# Designing a minibinder against an ArsR family transcriptional regulator

The site on this target, an ArsR family transcriptional regulator from the FCB group of bacteria, is a largely helical surface where aromatic and aliphatic side chains lie among charged ones. A binder has to cover the oily parts while leaving the polar groups either a partner or access to water.

Target sequence, possibly one domain of the protein: MNNSIIEEYKLHANLMKALSHTTRLFIVNELAITPRCVNDLTKMVDVDISTMSKHLSILKNADIVCGKKQGNKIYYELKMKCVLDFFNCANKIIKTK

Starting minibinder, 84 residues: SSMRRLAKDLAKEISRRLAEAGKSPSVSEEERREIRESLRNLAAAIREIEEKEDEEEEDEEEIYFYFAILFHHFLLLMKVKANQ

In silico complex, binder last:
Amino acid sequence: MNNSIIEEYKLHANLMKALSHTTRLFIVNELAITPRCVNDLTKMVDVDISTMSKHLSILKNADIVCGKKQGNKIYYELKMKCVLDFFNCANKIIKTK
Amino acid sequence: SSMRRLAKDLAKEISRRLAEAGKSPSVSEEERREIRESLRNLAAAIREIEEKEDEEEEDEEEIYFYFAILFHHFLLLMKVKANQ
């Protein structure tokens, strides 16, 4: 059983690595508001579609977001909502300093 | 070093909230044991961070690991509070 906590730490370290990028943090915050397709996100950030698709793939592989086909588009939505609560906790500490 | 200080401060805040949540009469014996173990792991993480505060360079993998520990124990806090 103690070996399972180390494996969970490894999974969470990959999660922290996936969130260690300004564009990916922006994506997470936007998907917290509403699901969005690649084109919507690309219009909000100055990157091309292939770069945005790579960011979304990184987040999807880390289980932070998921894609759902709706019509002829794939809409991404936030799967791991608790990351926002974690960031809110950290923001409170930053503000008190 | 600013990321180490943030991780230490966040670890202390999560520890404070877990200790406070553990005072609730609705906490089961199993939850109490989980909280005690979590507080022990957070204390160990705080000690490790304090031992490295003299180092000028922050290794990215070290920072990811500290925040992974913090996130893991933050999830316990959320689970305990949701049961209340």

Nothing here is measured; every structure and outcome is a computed prediction.

At the start, the binder's helix 3 lies across two stretches of the target, roughly Ile5 to Ser20 and Met80 to Cys89. Its helix 1 meets the target from Phe86 to Lys97. Each candidate is made from the best design so far.

## Arg17Gln and Leu75Pro

Given Arg17Gln and Leu75Pro, the candidate is expected to fall short of the starting design in binding. On helix 1, glutamine removes a positive charge near target Lys92 and makes no lasting contact. On helix 3, proline gives up the packing of Leu75 against target Cys82. Proline also lacks the backbone NH that a helix uses for hydrogen bonding, making it the likelier culprit, although the pair cannot be separated here. Neither change is kept.

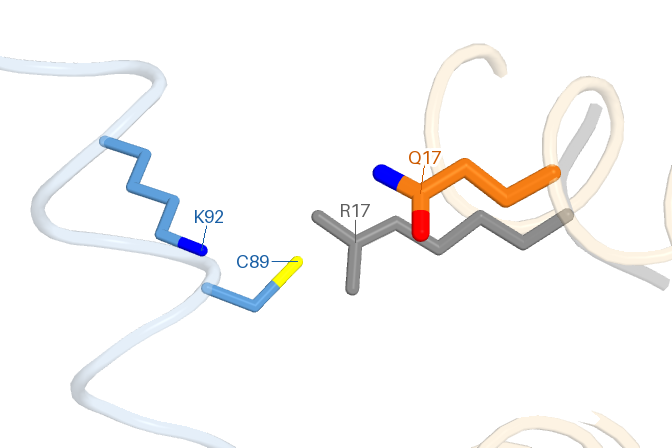
Arg17Gln beside target Cys89 and Lys92, with the old side chain in gray, the new one in orange and target residues in blue. These views use one predicted model apiece and draw its polar contacts as dashes; a bond that most other predictions lack is treated as absent in the text.

## Phe74Ile

Phe74Ile is predicted to be strongly unfavorable for binding. The binder's Phe74, on helix 3, rests against target Asp85, Phe86 and Cys89; with isoleucine, the complex can no longer be modelled reliably. Both residues are hydrophobic, so shape probably matters: a short, branched chain cannot cover the same surface as a flat ring. Phe74 stays.

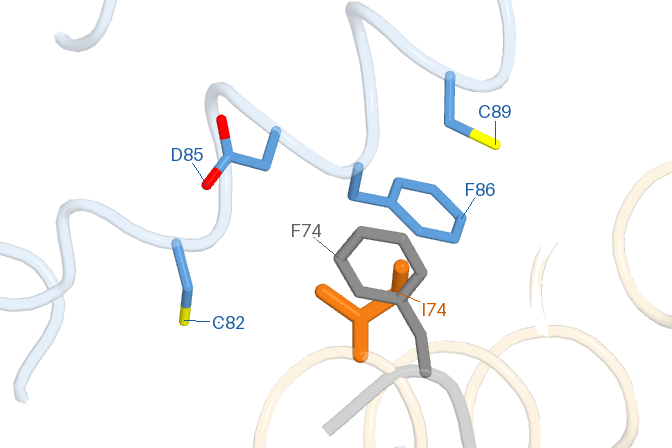
Phe74Ile with target Cys82, Asp85, Phe86 and Cys89.

## His73Asn

With His73Asn, predicted binding moves sharply downward. On helix 3, His73 forms a hydrogen bond to target Tyr9, whereas asparagine only grazes that residue. Asparagine can form hydrogen bonds too, but it is shorter and may not reach with the necessary geometry. Binder Arg17 also ceases to sit near target Lys92, which does not rescue the candidate. His73 stays.

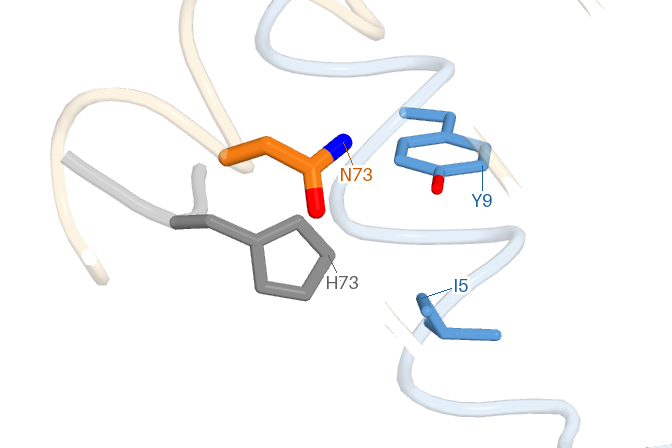
His73Asn with target Ile5 and Tyr9.

## His72Asp

His72Asp is computed to give much looser binding than the best design so far. His72, on helix 3, nestles among target Ile5, Glu8, Tyr9 and His12 and hydrogen-bonds to Glu8. The aspartate version has no dependable placement on the target. It plausibly suffers twice, losing the ring and bringing a negative charge toward a glutamate. The change is dropped.

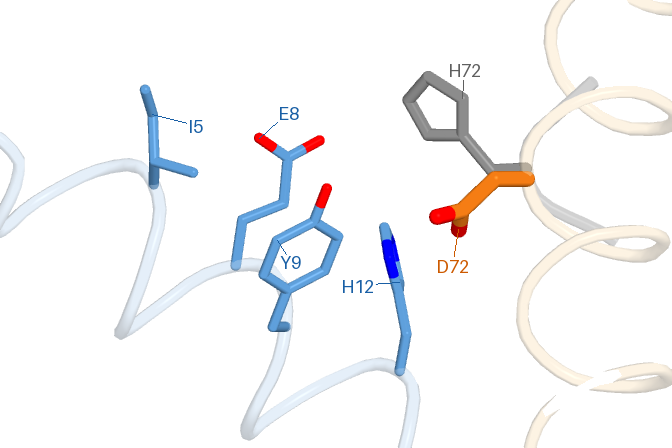
His72Asp with target Ile5, Glu8, Tyr9 and His12.

## Asn41Trp

With Asn41Trp, modelled binding deteriorates relative to the best design so far. From helix 2, Asn41 only brushes target Ile5 and Tyr9, while tryptophan lies against target Met1, Ile5, Ile6 and Tyr9. These contacts do not explain the loss, a useful reminder that touching more of the target need not improve a design. Asn41 stays.

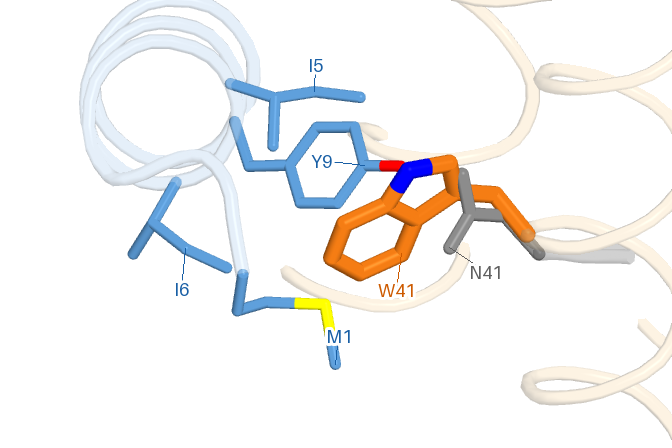
Asn41Trp with target Met1, Ile5, Ile6 and Tyr9.

## His72Gln and His73Val

Given His72Gln and His73Val, the candidate is expected to bind far less well than the best design so far. The two histidines supply hydrogen bonds to target Glu8 and Tyr9, and without them no convincing bound arrangement emerges. Glutamine is polar but has no ring, and valine's side chain cannot hydrogen-bond. Either loss could contribute, and both changes are discarded.

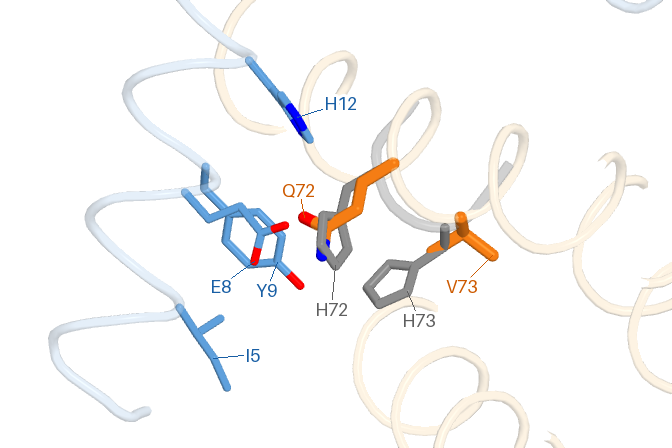
His72Gln and His73Val with target Ile5, Glu8, Tyr9 and His12.

## Glu13His and Met78Lys

Together, Glu13His and Met78Lys are predicted to be favorable for binding. On helix 1, histidine leans on target Ile93, as glutamate does. On helix 3, Met78 hardly reaches target Asp85, but lysine lies against it and forms a salt bridge, a close pairing of opposite charges. Binder Arg17 also no longer approaches the similarly charged target Lys92.

The salt bridge is an appealing explanation, but neither change is tested alone, so the credit belongs to the pair. Both are carried forward in the new best design so far.

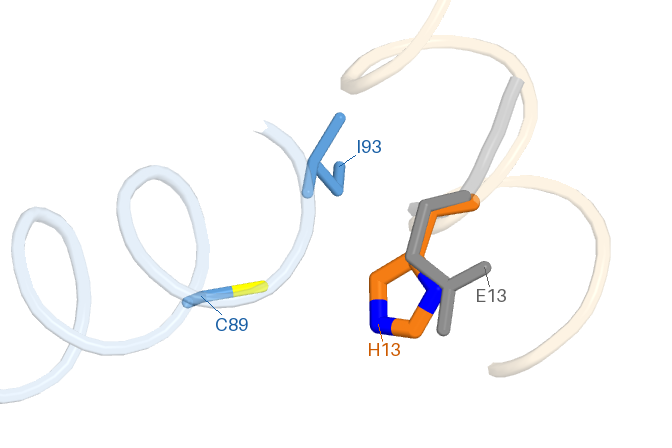
Glu13His with target Cys89 and Ile93.

## Phe71Lys

Phe71Lys sends predicted binding steeply downward. Phe71 projects from helix 3 into a mostly hydrophobic patch that includes target His12, Leu15, Met16, Cys82, Val83 and Phe86, thereby linking both stretches of the site. With lysine, the binder's position becomes uncertain. The likely cost is losing the ring while stripping water from a charge that has no partner. Phe71 stays.

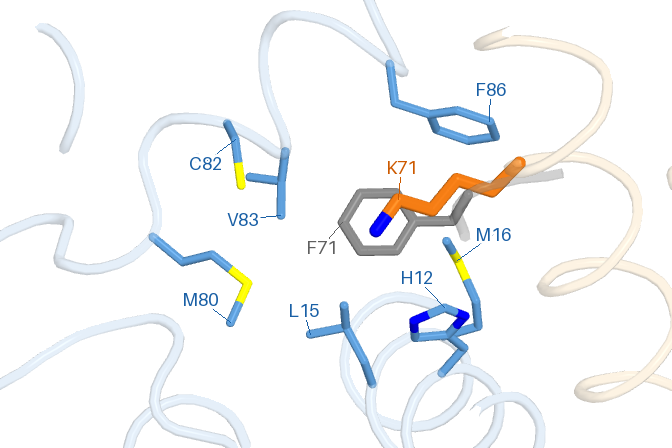
Phe71Lys with target His12, Leu15, Met16, Met80, Cys82, Val83 and Phe86.

## Phe65Tyr

In predicted binding, Phe65Tyr is probably indistinguishable from the best design so far. Either ring at this helix 3 position sits against target Tyr9, and the added hydroxyl appears neither to help nor to interfere. The change is not adopted.

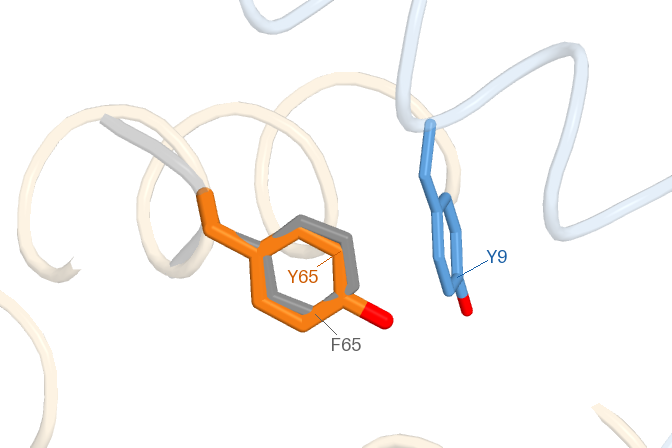
Phe65Tyr with target Tyr9.

## Ala68Val

With Ala68Val, computed binding deteriorates severely. Ala68 lies where helix 3 meets target Tyr9, His12 and Ala13, and the valine version yields no trustworthy complex. There is probably too little room for two extra methyl groups, which would hold the helix away from the target. Valine is rejected.

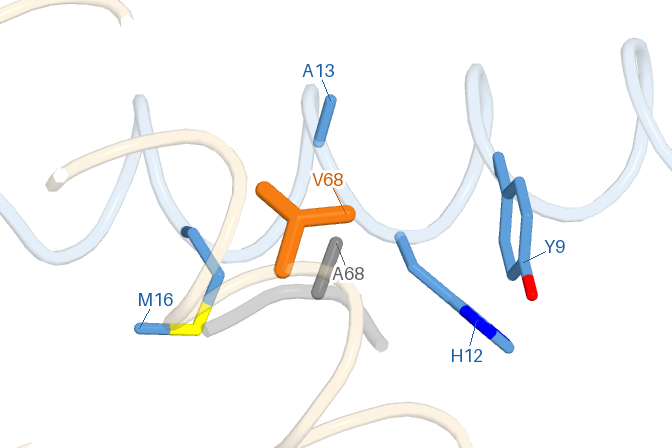
Ala68Val with target Tyr9, His12, Ala13 and Met16.

## Ala68Gly

Given Ala68Gly, the candidate is expected to surpass the best design so far in binding. Glycine gives up alanine's packing and only skims target Tyr9, His12, Ala13 and Met16. The gains appear elsewhere: binder His73 now presses against target Tyr9, and binder His13 against target Cys89.

Glycine usually costs a helix some stability. Read alongside the valine result, however, this suggests a tight spot where removing bulk lets other side chains settle onto the target. Gly68 is carried forward with His13 and Lys78.

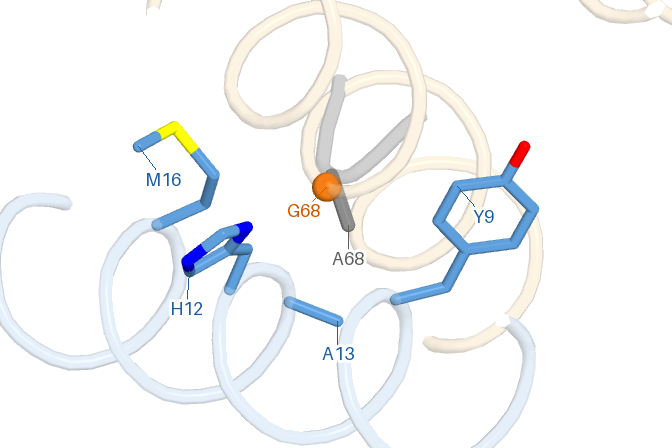
Ala68Gly with target Tyr9, His12, Ala13 and Met16.

## Asn41Ala

Asn41Ala is predicted to be neutral for binding. Asparagine's faint contacts with target Ile5 and Tyr9 shrink to a faint contact with Tyr9 alone. This helix 2 side chain seems to contribute little, although the tryptophan result suggests that it cannot be replaced freely. Asn41 is retained.

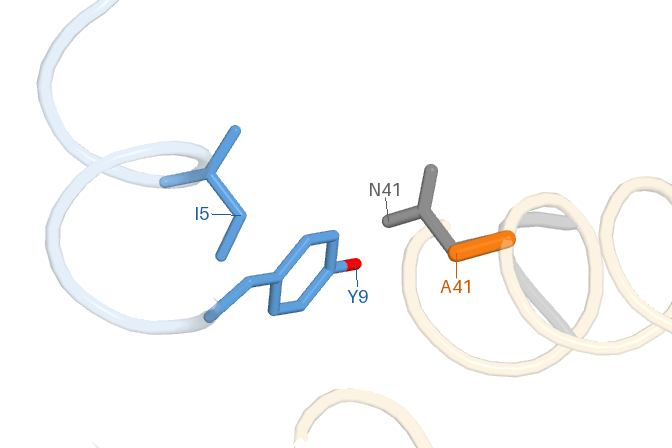
Asn41Ala with target Ile5 and Tyr9.

## Glu61Ser

Glu61Ser moves predicted binding in no clear direction. Serine loses the salt bridge from helix 3 to target Lys17 and finds no stable partner, while binder Tyr64 gains contact with target Ala13. That packing may compensate, or the bridge may be worth little, as is common where water competes for the charges. Glu61 stays.

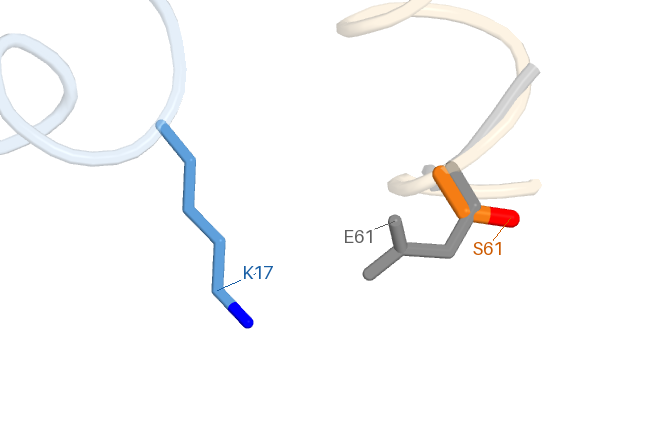
Glu61Ser with target Lys17.

## Arg17Ala

Arg17Ala is modelled as binding about as tightly as the best design so far. By now Arg17, on helix 1, makes only a glancing contact with target Cys89, so little seems to be lost when alanine makes no steady contact at all. The change is not kept.

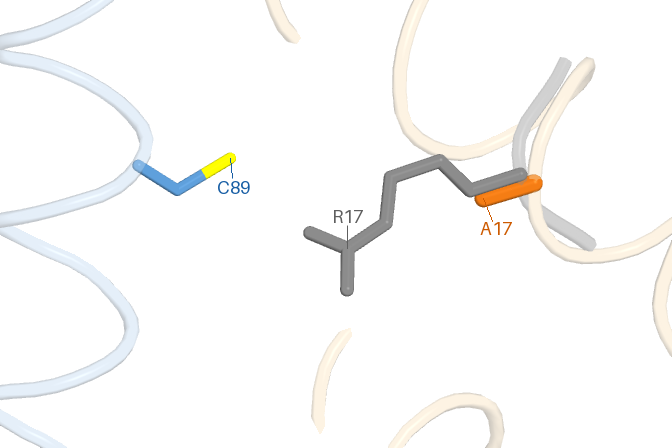
Arg17Ala with target Cys89.

## Tyr64Arg and Leu70Ile

With Tyr64Arg and Leu70Ile, both on helix 3, expected binding deteriorates. Tyr64 rests on target Lys17 and Ser20, whereas arginine rests on target Met16 and Lys17. Binder position 70 touches target Phe86 either way. Binder His72 gains a hydrogen bond to target His12, but binder His13 leaves target Cys89, and binder Glu61 loses its bridge to target Lys17.

Placing arginine beside a lysine may be repulsive, and isoleucine's branching may fit less well, but this candidate cannot distinguish the two effects. Both changes are dropped.

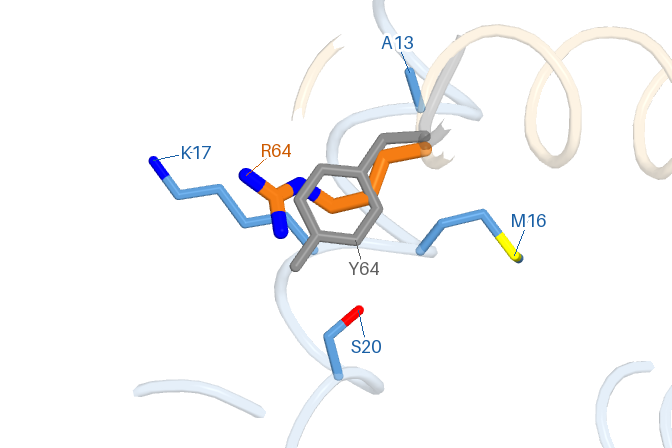
Tyr64Arg with target Ala13, Met16, Lys17 and Ser20.

## Arg5Leu

Given Arg5Leu, the candidate is expected to roughly equal the best design so far in binding. Arg5, early in helix 1, scarcely meets target Lys97, and leucine makes no persistent contact. The position appears peripheral, and Arg5 stays.

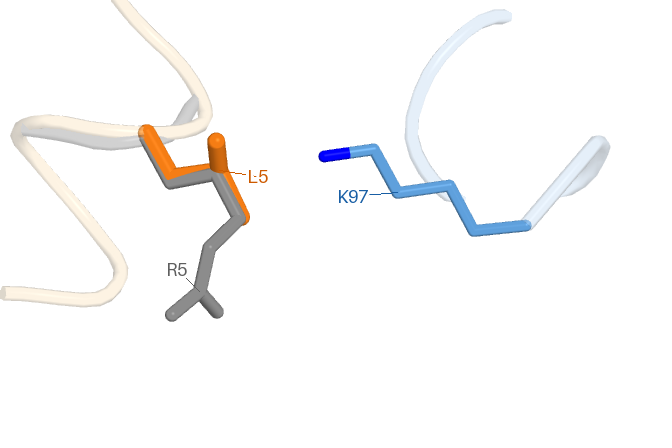
Arg5Leu with target Lys97.

## Phe71Tyr

Phe71Tyr is computed to be neutral for binding. Tyrosine preserves the contacts with target His12, Leu15, Met16, Cys82, Val83 and Phe86, losing only the one that Phe71 makes with target Met80 in this design. Set against the lysine result, this suggests that the patch suits an uncharged aromatic ring and can tolerate a hydroxyl. Phe71 is retained.

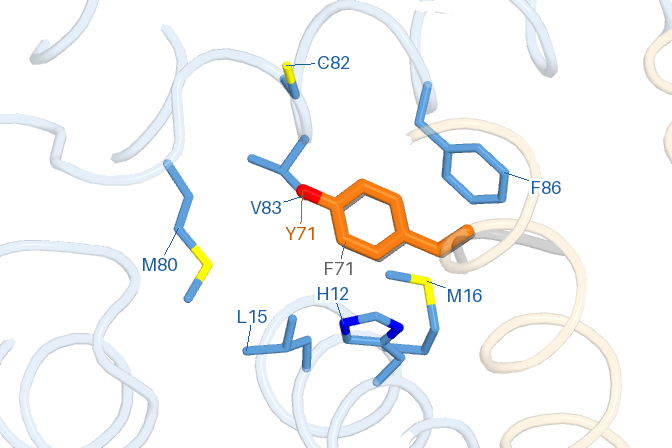
Phe71Tyr with target His12, Leu15, Met16, Met80, Cys82, Val83 and Phe86.

## The final design

The best design overall carries Glu13His, Ala68Gly and Met78Lys. It is predicted to bind far better than the starting design, and its interface is modelled with confidence.

Final sequence: SSMRRLAKDLAKHISRRLAEAGKSPSVSEEERREIRESLRNLAAAIREIEEKEDEEEEDEEEIYFYFGILFHHFLLLKKVKANQ

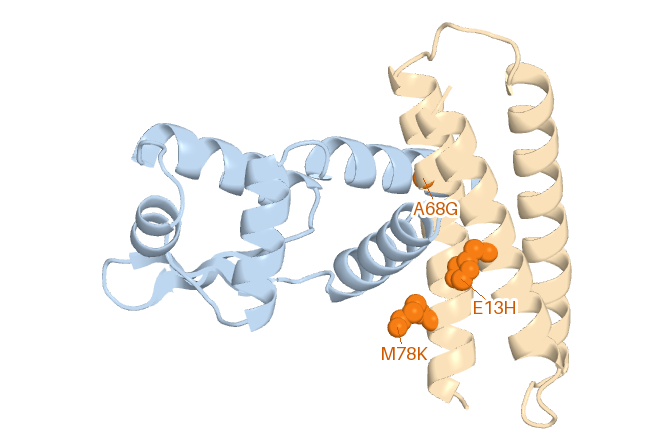
The whole final complex, with the target in pale blue, the binder in pale orange and the side chains that differ from the start as orange spheres.

## What this target wants from a binder

The predictions favor an interface built around the rings of binder helix 3. Position 71 takes phenylalanine or tyrosine in the patch around target Leu15, Met16 and Phe86, and Phe74 covers target Asp85, Phe86 and Cys89. Binder His72 and His73 combine packing with hydrogen bonds to target Glu8 and Tyr9. At binder position 68, smaller is favored: glycine over alanine, and alanine far over valine.

Binder His13 and Lys78 are favored as a pair, the first against target Cys89 and Ile93, the second bridging to target Asp85. Binder Leu6, Leu10, Phe67 and Ile69 add hydrophobic packing in the model, though none is varied. Binder positions 5, 17, 41, 61 and 65 each accept a substitution with little predicted effect.

The predictions argue against bulk at binder position 68, a positive charge at 71, tryptophan at 41 and the replacements tried for the rings at 72 to 74. Proline within helix 3 and arginine beside target Lys17 are also suspect, though each appears only alongside another change.